# Reading an Antibody Interface on a Charged Loop Surface

Some protein surfaces offer an antibody a deep greasy pocket. This one, on an RNA ligase domain-containing protein, does not. The site is built mostly from loops, with short stretches of strand and helix at its edges. Basic side chains lie close to acidic ones, small nonpolar patches are scattered between them, and much of the surface is exposed backbone. A binder here has to match charge with charge, satisfy polar groups and still find something to pack against.

The binder is an antibody Fv, with a heavy chain (H:) and a light chain (L:). Every structure and every outcome below comes from computer prediction, and no experiment has tested any of them.

Target sequence: MSDEFVAFPKIARLSRQVIVTEKIDGTNACIAIDEQGQIRAGSRSQWLTVEHDNYGFAVWVAANHNALLELGVGTHHGEWFGHRIGKRQYGLNERRFALFNTSRWNAENRPACCEVVPVLYDGVFDTAKIDAFLEDLRLNGSRMVAGFMQPEGVIIYHTAANIFFKKTMPNDGAKGKT

Starting design, heavy and light chains: VH: EVKLEESGGGLVQPGGSMKLSCAASGFNLRYFPMDWVRQSPEKGLEWVAEIDSPGNNYAIHYAESVKGRFTVSRDDSKSSVYLQMNSLRAEDTGIYYCSGYGLAYWGQGTLVTVSA VL: QVVLTQSPGIMSASPGEKVTITCSASSSVYNVYWFQQKPGTSPKLWIYSNSNLASGVPARFRGSGSGTSYSLTISRMEAEDAATYYCQQNYNDVITFGGGTKLEIK

The predicted pose of the binder on its target:
Amino acid sequence: MSDEFVAFPKIARLSRQVIVTEKIDGTNACIAIDEQGQIRAGSRSQWLTVEHDNYGFAVWVAANHNALLELGVGTHHGEWFGHRIGKRQYGLNERRFALFNTSRWNAENRPACCEVVPVLYDGVFDTAKIDAFLEDLRLNGSRMVAGFMQPEGVIIYHTAANIFFKKTMPNDGAKGKT
Amino acid sequence: EVKLEESGGGLVQPGGSMKLSCAASGFNLRYFPMDWVRQSPEKGLEWVAEIDSPGNNYAIHYAESVKGRFTVSRDDSKSSVYLQMNSLRAEDTGIYYCSGYGLAYWGQGTLVTVSA
Amino acid sequence: QVVLTQSPGIMSASPGEKVTITCSASSSVYNVYWFQQKPGTSPKLWIYSNSNLASGVPARFRGSGSGTSYSLTISRMEAEDAATYYCQQNYNDVITFGGGTKLEIK
């Protein structure tokens, strides 16, 4: 599915603060932790179990239960990606979970079993900077999976409006129709 | 300790059939994709087939060289994976390994010889 | 499908020597896995996702590379490192292996 860039609405707020991350080609997933320390795995639309799973995510959550408690109480969203998931699959034999909340998580404080989506830019909205980061991805490859030269694009989060936009790679002339 | 033990190999004539088994212990294979990989002097290591867990509807993939002739299956209640090989050819000769957990675990292999 | 060509096919090294084994891909791959195999045994996962050592693998091993060119390096050869090493890739739903490099101790 190809999505066109949608300009940030100016009307709601004067602030133009954005966070730009690499868009990861996988499936949306979440980890919910209650006050009793019980953990549930979820997809975009439903709760998962090891019997009714999505690419082994619930199994992975169960296997990493103790490490995942480090996330704390709440629902933690991310991308489940890798082997046999989505189009890119990143050449991986395994599957990985990348947390979306980059204001809370980074490479130093995330649970060891989790990844974090790469932050490309955190600052005032600037179309030229966003386009430069997209071009950097095209030229230098994925920051999520080093050496992967077909990254999907970026996610642009407008913090004040709480709106997400995506922009996929421009000028991918080797791709046929999607 | 994770162990994978293949069995069922032996001598078979071209055109014949054979079924390989892989028994797992030390982990619950029900939750993981499982692979068959073979090895011969002529072709080296060659991936053959993969069967995913029930959580991914037992999704199956085959190498092109074996499509239509081989069938991979699993019986999670017996902690086992199987490879049914039909219409065998001389080029199918080799040691067949069961592998799991992203090719992290390997069995000892079972020899299949296809010869007149 | 992607063809992986390993070089050299056979090599010898003395204890303490630096060893480099290469894996060249016919088209870009993105994650290369390395396996060690000794005579009479099955392959063992040695390096995963280009550069990560599998459990129990000595720190003298290193994996590196990108695009079509990957390598396994042993900083100081040990007698126990004598084995055949295979690279493996998993792009476009098809798993392929290199032809192997037999590393012998002098």
């Amino acid at each position: 599915m190809s999505d066109e860039f949608v300009a940030f609405p100016k009307i709601a707020r004067l602030s133009r603060q954005v966070i730009v991350t690499e868009k990861i080609d996988g499936t949306n997933a979440c980890i919910a932790i209650d006050e009793q320390g019980q953990i549930r795995a979820g997809s975009r639309s439903q709760w998962l179990t090891v019997e009714h799973d999505n690419y082994g995510f619930a199994v992975w959550v169960a296997a990493n239960h103790n490490a995942l408690l480090e996330l704390g109480v709440g629902t933690h969203h991310g991308e489940w990606f890798g082997h046999r998931i989505g189009k890119r699959q990143y050449g991986l034999n395994e599957r990985r979970f990348a947390l979306f909340n980059t204001s809370r998580w980074n490479a130093e404080n995330r649970p060891a079993c989790c990844e974090v989506v790469p932050v490309l830019y955190d600052g005032v909205f600037d179309t030229a900077k966003i386009d430069a980061f997209l071009e950097d991805l095209r030229l230098n490859g994925s920051r999520m999976v080093a050496g992967f030269m077909q990254p999907e694009g970026v996610i642009i989060y407008h913090t004040a409006a709480n709106i997400f936009f995506k922009k996929t790679m421009p000028n991918d002339g080797a791709k046929g129709k999607t | 300790e994770v162990k994978l033990e293949e069995s069922g190999g032996g001598l078979v004539q071209p055109g014949g059939s054979m079924k390989l088994s892989c028994a797992a212990s030390g982990f619950n294979l029900r939750y993981f994709p499982m692979d068959w990989v073979r090895q011969s002097p002529e072709k080296g290591l060659e991936w053959v087939a993969e069967i995913d867990s029930p959580g991914n509807n037992y999704a199956i993939h085959y190498a092109e060289s074996v499509k239509g002739r081989f069938t991979v299956s699993r019986d999670d209640s017996k902690s086992s994976v199987y490879l049914q090989m039909n219409s065998l050819r001389a080029e199918d000769t080799g040691i067949y390994y069961c592998s799991g957990y992203g090719l992290a675990y390997w069995g000892q292999g079972t020899l299949v010889t296809v010869s007149a | 499908q992607v063809v992986l060509t390993q070089s050299p096919g056979i090599m010898s090294a003395s204890p303490g020597e630096k060893v480099t084994i290469t894996c060249s891909a016919s088209s870009s791959v993105y994650n290369v896995y390395w396996f060690q195999q000794k005579p009479g045994t099955s392959p063992k996962l040695w390096i995963y996702s280009n550069s990560n050592l599998a459990s129990g693998v000595p720190a003298r091993f290193r994996g590196s590379g990108s695009g079509t060119s990957y390598s396994l390096t042993i900083s100081r050869m040990e007698a126990e490192d004598a084995a055949t090493y295979y690279c493996q890739q998993n792009y476009n739903d098809v798993i392929t292996f290199g032809g192997g490099t037999k590393l012998e101790i002098k």

Residues are numbered sequentially along each chain, so the numbers differ from standard antibody schemes. Residues without a prefix belong to the target.

In the starting model, H:E50 and L:D93 form salt bridges with R84, and H:D52 forms one with R95. L:Y33 and L:S49 hydrogen-bond to E94. H:Y31 and H:F32 pack against V59, at the nonpolar edge of the site.

## Around R84 and Y55

The first variant carries L:D93S, a replacement in the third light-chain loop, and predicted binding is unchanged. L:D93 makes a salt bridge with R84, a hydrogen bond from its own backbone to R84, and another hydrogen bond to Q89. Serine gives up the salt bridge but keeps both hydrogen bonds. Being small and polar, it probably preserves enough of the local contact to offset the lost charge. The starting design remains the best design so far.

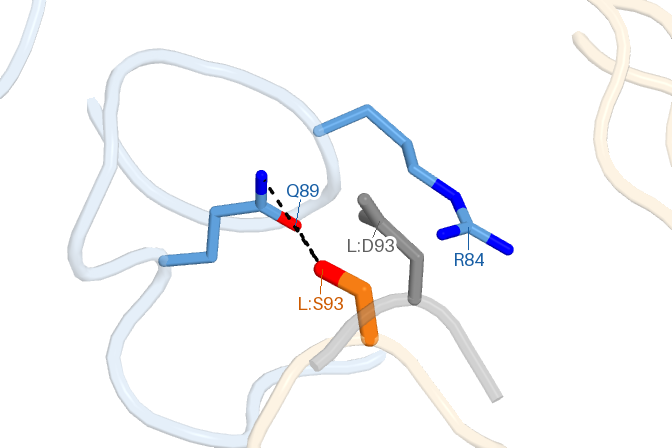
L:D93S beside target residues R84 and Q89, with the old side chain in gray, the new one in orange and the target in blue. These views use one predicted model apiece and draw its polar contacts as dashes; the text goes by what most predictions agree on, which may be fewer bonds.

H:G55D lies in the second heavy-chain loop, and with it predicted binding is improved. H:G55 has no side chain and only grazes D53, N54 and Y55. The new aspartate side chain hydrogen-bonds to the backbone of Y55 and packs on its ring. Nearby, the backbone of H:Y31 gains a hydrogen bond to R95, while H:N56 loses its packing on Y55. As this is the only replacement, the gain belongs to it, plausibly because a polar side chain now meets exposed backbone. H:G55D is carried forward.

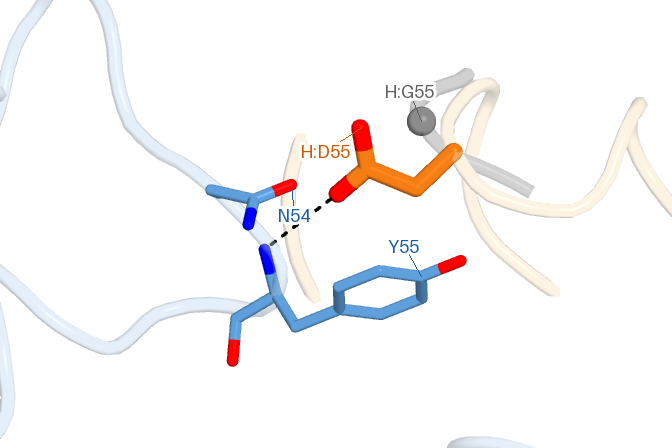
H:G55D beside target residues N54 and Y55, with the old binder laid onto the new pose.

L:D93N returns to the third light-chain loop and leaves predicted binding unchanged. In the best design so far, L:D93 packs on R84 and forms a salt bridge with it. Asparagine is nearly the same size but neutral, so the packing stays and the salt bridge goes. Like the serine before it, this variant suggests that a negative charge at L:93 is not essential. The replacement is not kept.

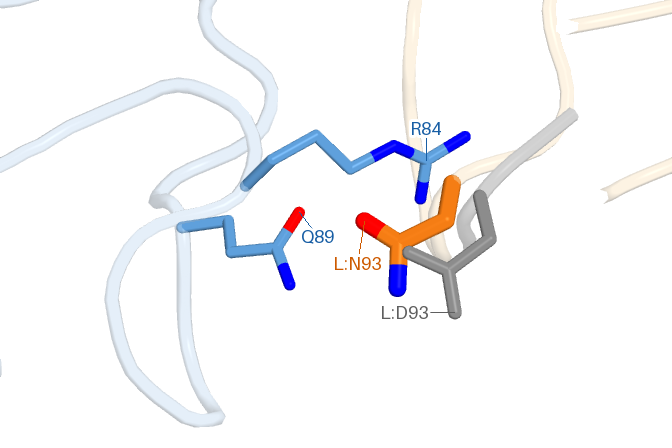
L:D93N beside target residues R84 and Q89.

## The V50 edge and the G91 to E94 loop

The next variant pairs L:N31S, in the first light-chain loop, with L:S49Q, in the second. Predicted binding is reduced. L:N31 hydrogen-bonds to the backbone of Y90 and packs on L92, whereas the shorter serine only grazes that stretch. L:Q49 keeps the hydrogen bonds to E94 and R96 and adds packing on L92, E94 and R96. The contacts therefore point towards the loss at L:31, though the two replacements were not separated. The best design so far stands.

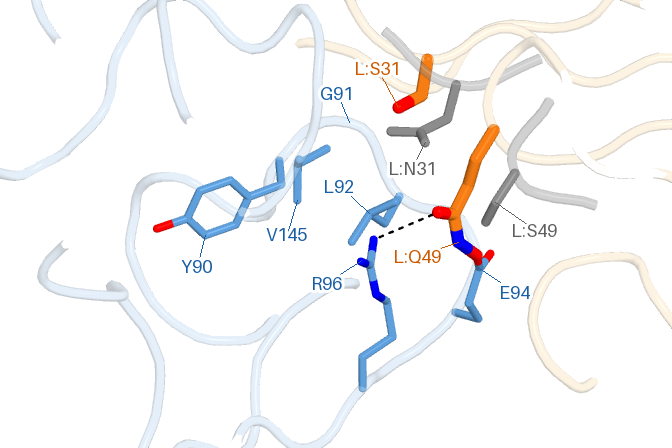
L:N31S and L:S49Q beside target residues Y90, G91, L92, E94, R96 and V145.

H:N28Y, in the first heavy-chain loop, is combined with L:N90L, in the third light-chain loop; predicted binding is improved. H:N28 only grazes V50 and E51, but H:Y28 packs on V50 and V59, a reasonable match between an aromatic ring and nonpolar side chains. At the other position, L:N90 gives up hydrogen bonds to H83, N93 and the backbone of L92, and L:L90 packs on G91 instead. L:N31 also gains a hydrogen bond to the backbone of G91. The contacts do not show which replacement matters more. Both are carried forward.

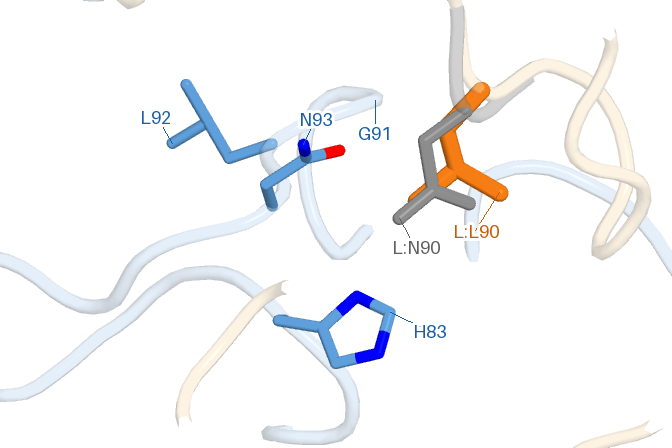
L:N90L beside target residues H83, G91, L92 and N93.

In the variant with H:E50D, from the second heavy-chain loop, and L:Y33L, from the first light-chain loop, predicted binding is greatly reduced. H:E50 hydrogen-bonds to H83 and pairs with R84. L:Y33 hydrogen-bonds to E94 and to the backbone of N93, and packs on both residues. The model finds no reliable placement for the changed antibody, so no new contacts can be read. Leucine cannot form the side-chain hydrogen bonds of tyrosine, which may contribute, but the shorter acid at H:50 could matter too. Neither replacement is kept.

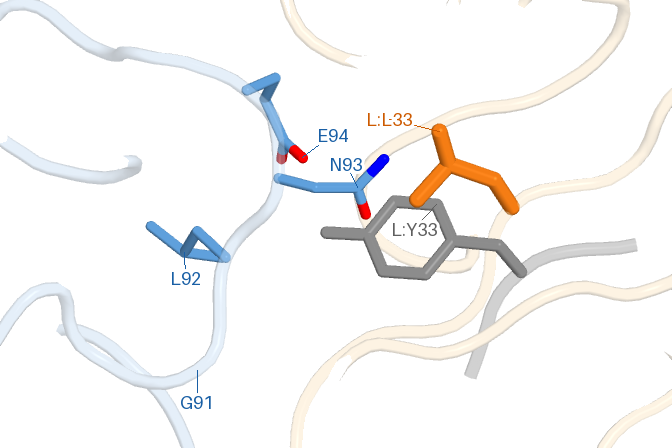
L:Y33L beside target residues G91, L92, N93 and E94.

## H:Y31 at the 51 to 53 loop, L:Y33 at N93 and E94

H:Y31M, in the first heavy-chain loop, gives reduced predicted binding. The tyrosine side chain hydrogen-bonds to the backbone of E51 and D53 and packs on E51, H52 and D53, while its own backbone hydrogen-bonds to R95. Methionine keeps only the packing on D53, and H:N56 loses a hydrogen bond to Y55. A nonpolar side chain is probably a poor substitute in such polar surroundings, especially when the backbone bond to R95 goes as well. The best design so far is unchanged.

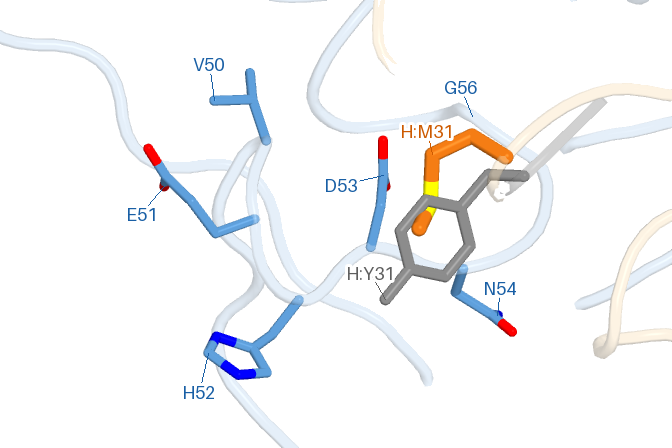
H:Y31M beside target residues V50, E51, H52, D53, N54 and G56.

H:P33V, also in the first heavy-chain loop, is joined by L:Y33H in the first light-chain loop, and predicted binding is greatly reduced. H:P33 packs on H83 and R84; L:Y33 makes its hydrogen bonds and packing at N93 and E94. Once again the model cannot settle on a reliable placement, so the contacts do not explain the fall. Histidine is polar but lacks tyrosine's hydroxyl, which may be part of the cause. The pair is not carried forward.

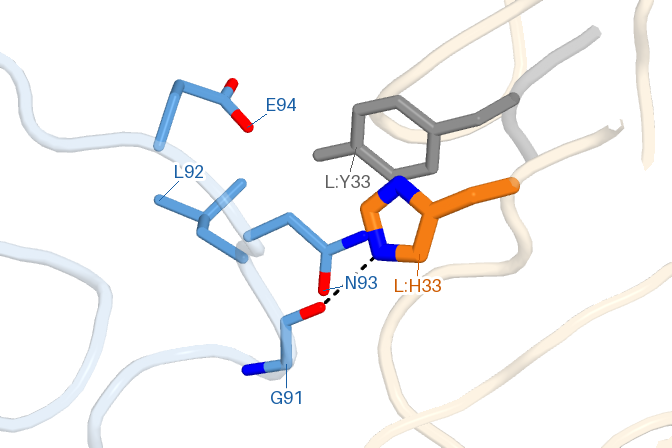
L:Y33H beside target residues G91, L92, N93 and E94.

The following variant carries L:Y33F and L:N92L, in the first and third light-chain loops. It too has greatly reduced predicted binding. Phenylalanine keeps the aromatic ring and packs on L92 and N93, but without the hydroxyl it loses the hydrogen bonds to E94 and the backbone of N93. L:N92 only grazes the target's K177 and T178, and L:L92 only grazes R84. Elsewhere, H:E50 loses its hydrogen bond to H83 and H:H61 loses one to R84. The missing hydroxyl is the likelier cause, though the pairing leaves some doubt. The best design so far stays in place.

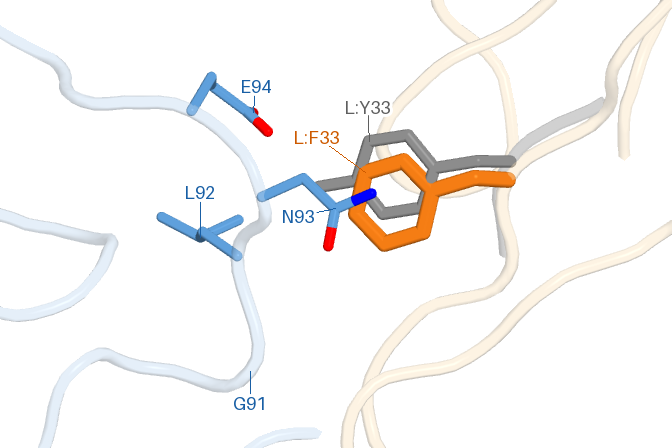
L:Y33F beside target residues G91, L92, N93 and E94.

## H83 and its surroundings

H:R30K, in the first heavy-chain loop, and L:I95Y, in the third light-chain loop, come together in a variant with improved predicted binding. Neither H:R30 nor H:K30 holds a steady contact with the target. L:I95 has none either, but L:Y95 hydrogen-bonds to H83. That new polar contact is the visible difference and may account for the gain, although the lysine was never tested alone. Both replacements join the best design so far.

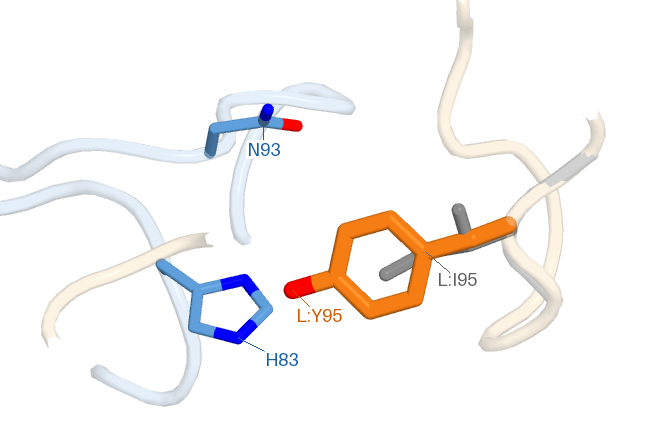
L:I95Y beside target residues H83 and N93.

With H:G102K in the third heavy-chain loop and L:L90H in the third light-chain loop, predicted binding is greatly reduced. The backbone of H:G102 hydrogen-bonds to N93, and L:L90 packs on G91. The model offers no trustworthy pose for this pair. Lysine puts a long, charged side chain where glycine has none, which may be hard to accommodate, but histidine at L:90 could also be responsible. Neither is kept.

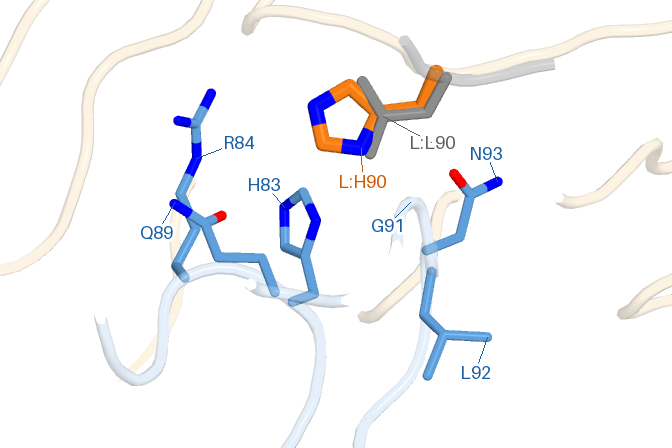
L:L90H beside target residues H83, R84, Q89, G91, L92 and N93.

H:Y28S and H:D55E, in the first and second heavy-chain loops, together leave predicted binding unchanged. H:Y28 packs on V50, E51 and V59, and serine has no steady contact there. H:E55 reproduces what H:D55 does, with a side-chain hydrogen bond to the backbone of Y55 and packing on Y55. The shared acid group probably explains why those contacts persist. The packing at H:28 seems dispensable here, unless the glutamate offsets its loss. The best design so far is retained.

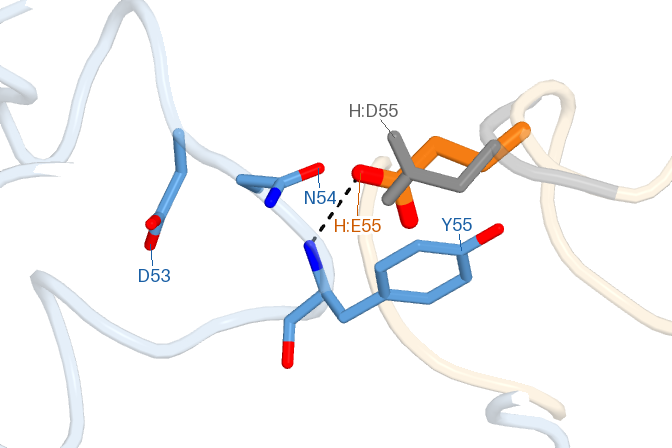
H:D55E beside target residues D53, N54 and Y55.

## H:Y31, L:Y33 and the basic side chains

H:Y31S, a single replacement in the first heavy-chain loop, leaves predicted binding unchanged. The tyrosine side chain hydrogen-bonds to the backbone of E51 and packs on H52 and D53, and serine loses all of this. What survives is the hydrogen bond from the binder's own backbone to R95, which methionine did not keep. A small polar residue may be tolerated because that bond remains. The tyrosine stays.

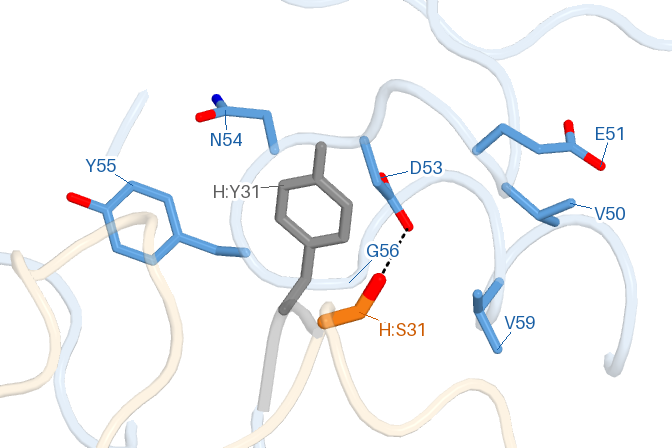
H:Y31S beside target residues V50, E51, D53, N54, Y55, G56 and V59.

L:Q88T and L:D93L, both in the third light-chain loop, give greatly reduced predicted binding. L:Q88 loses its hydrogen bond to N93, and L:D93 loses its salt bridge, leaving leucine merely grazing R84 and Q89. H:E50 and H:H61 also lose contacts with H83 and R84. Serine and asparagine were tolerated at L:93, so missing charge alone is a weak explanation. A nonpolar side chain beside arginine may be worse than a polar one, but the loss at L:88 is equally plausible. The variant is set aside.

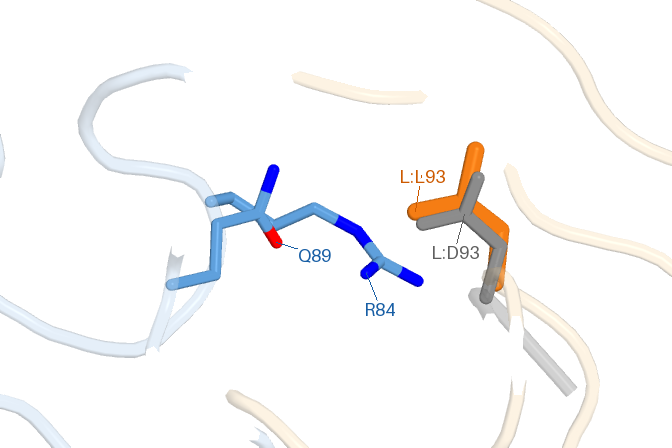
L:D93L beside target residues R84 and Q89.

L:Y33F appears again, now with L:D93S, and predicted binding is greatly reduced. L:F33 packs on L92 and N93 without the hydrogen bonds to E94 and the backbone of N93, while L:S93 only grazes R84. H:K30 and H:Y31 gain hydrogen bonds to the backbone of E51 and V50, respectively, yet H:E50 loses its bond to H83. Since L:D93S alone made no difference in the starting design, the missing tyrosine hydroxyl is the stronger suspect. Neither replacement is adopted.

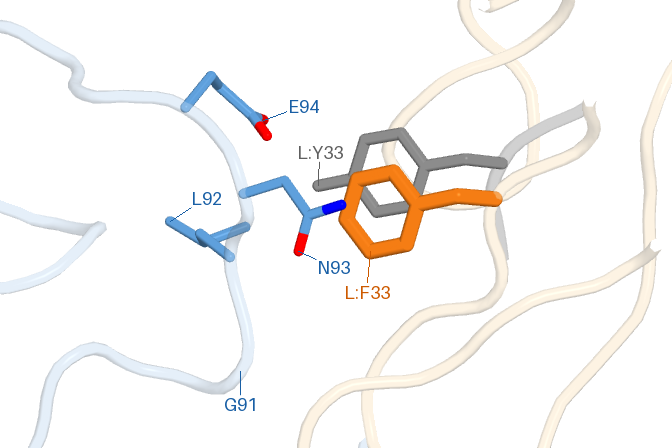
L:Y33F beside target residues G91, L92, N93 and E94.

H:D52Y, in the second heavy-chain loop, and H:Y101E, in the third, together give reduced predicted binding. H:D52 packs on R84; H:Y52 does the same and adds a hydrogen bond. H:Y101 grazes W60, N93 and R95, and H:E101 grazes only N93. The contacts at these two positions do not explain the result. Lost contacts nearby, from H:N56 to Y55 and from H:H61 to R84, may contribute. The best design so far is unaltered.

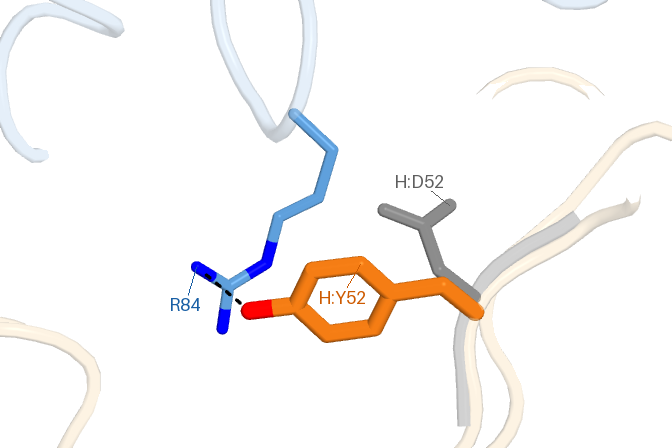
H:D52Y beside target residue R84.

H:Y31S and L:Y33H, in the first loops of the two chains, also give reduced predicted binding. H:S31 again keeps its backbone hydrogen bond to R95. L:H33 packs on N93 but loses the hydrogen bonds to E94 and the backbone of N93. In this same design H:Y31S alone made no difference, so the drop points to L:Y33H, consistent with a need for tyrosine's hydroxyl. Neither replacement is kept.

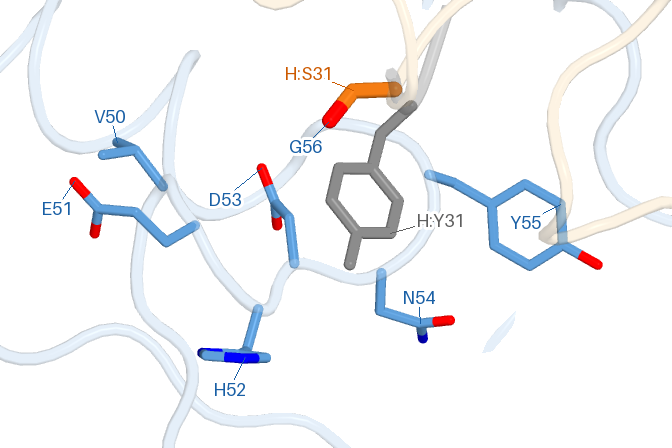
H:Y31S beside target residues V50, E51, H52, D53, N54, Y55 and G56.

## The assembled interface

The overall best design carries H:N28Y, H:R30K, H:G55D, L:N90L and L:I95Y. Its predicted binding is greatly improved over the starting design, and the model is confident in how it sits on the target.

Final design, heavy and light chains: VH: EVKLEESGGGLVQPGGSMKLSCAASGFYLKYFPMDWVRQSPEKGLEWVAEIDSPDNNYAIHYAESVKGRFTVSRDDSKSSVYLQMNSLRAEDTGIYYCSGYGLAYWGQGTLVTVSA VL: QVVLTQSPGIMSASPGEKVTITCSASSSVYNVYWFQQKPGTSPKLWIYSNSNLASGVPARFRGSGSGTSYSLTISRMEAEDAATYYCQQLYNDVYTFGGGTKLEIK

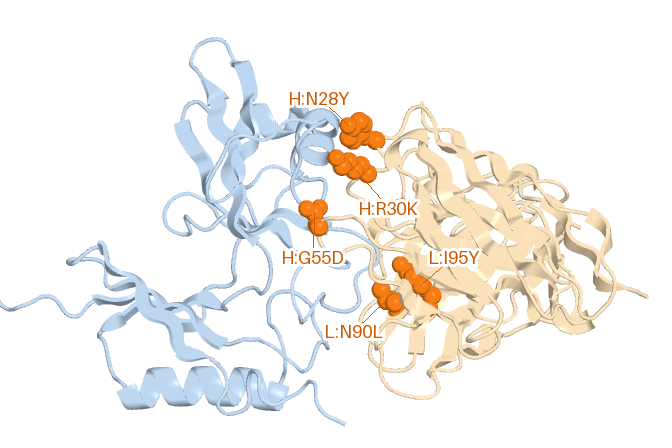
The whole final complex, with the target in pale blue, the binder in pale orange and the side chains that differ from the start shown as orange spheres.

## What this target wants from a binder

The predictions most consistently favor tyrosine at L:33. Phenylalanine, histidine and leucine all came with reduced predicted binding. Wherever a pose could be read, the hydrogen bonds to E94 and the backbone of N93 were gone, even when some packing remained. All these replacements were paired with others, but the histidine case is the clearest, because its partner was harmless alone.

At H:55 the predictions favor an acid that reaches the backbone of Y55. Aspartate brought a gain by itself, and glutamate kept the same contacts in a variant that held level. At H:31, tyrosine and serine are both acceptable, while methionine is best avoided; the backbone hydrogen bond to R95 may be the feature worth protecting.

Around R84, polarity appears to matter more than any single charge. Aspartate, serine and asparagine all serve at L:93, but leucine is a risk, with the doubt that L:88 changed alongside it. Keeping H:E50, with its contacts to H83 and R84, is prudent, though its replacement was never tested alone.

Tyrosine at L:95 offers H83 a hydrogen-bonding partner, and leucine at L:90 fits beside G91; both arrived in improved pairs, so their separate worth is uncertain. An aromatic residue at H:28 suits V50 and V59 but looks optional. L:N31, L:Q88, H:P33, H:D52 and H:G102 are sensible to leave alone, since every variant that changed one of them fell, always with a second replacement present. Overall, the predictions favor polar side chains that meet the target's backbone and charged groups, with nonpolar ones reserved for its few small greasy patches.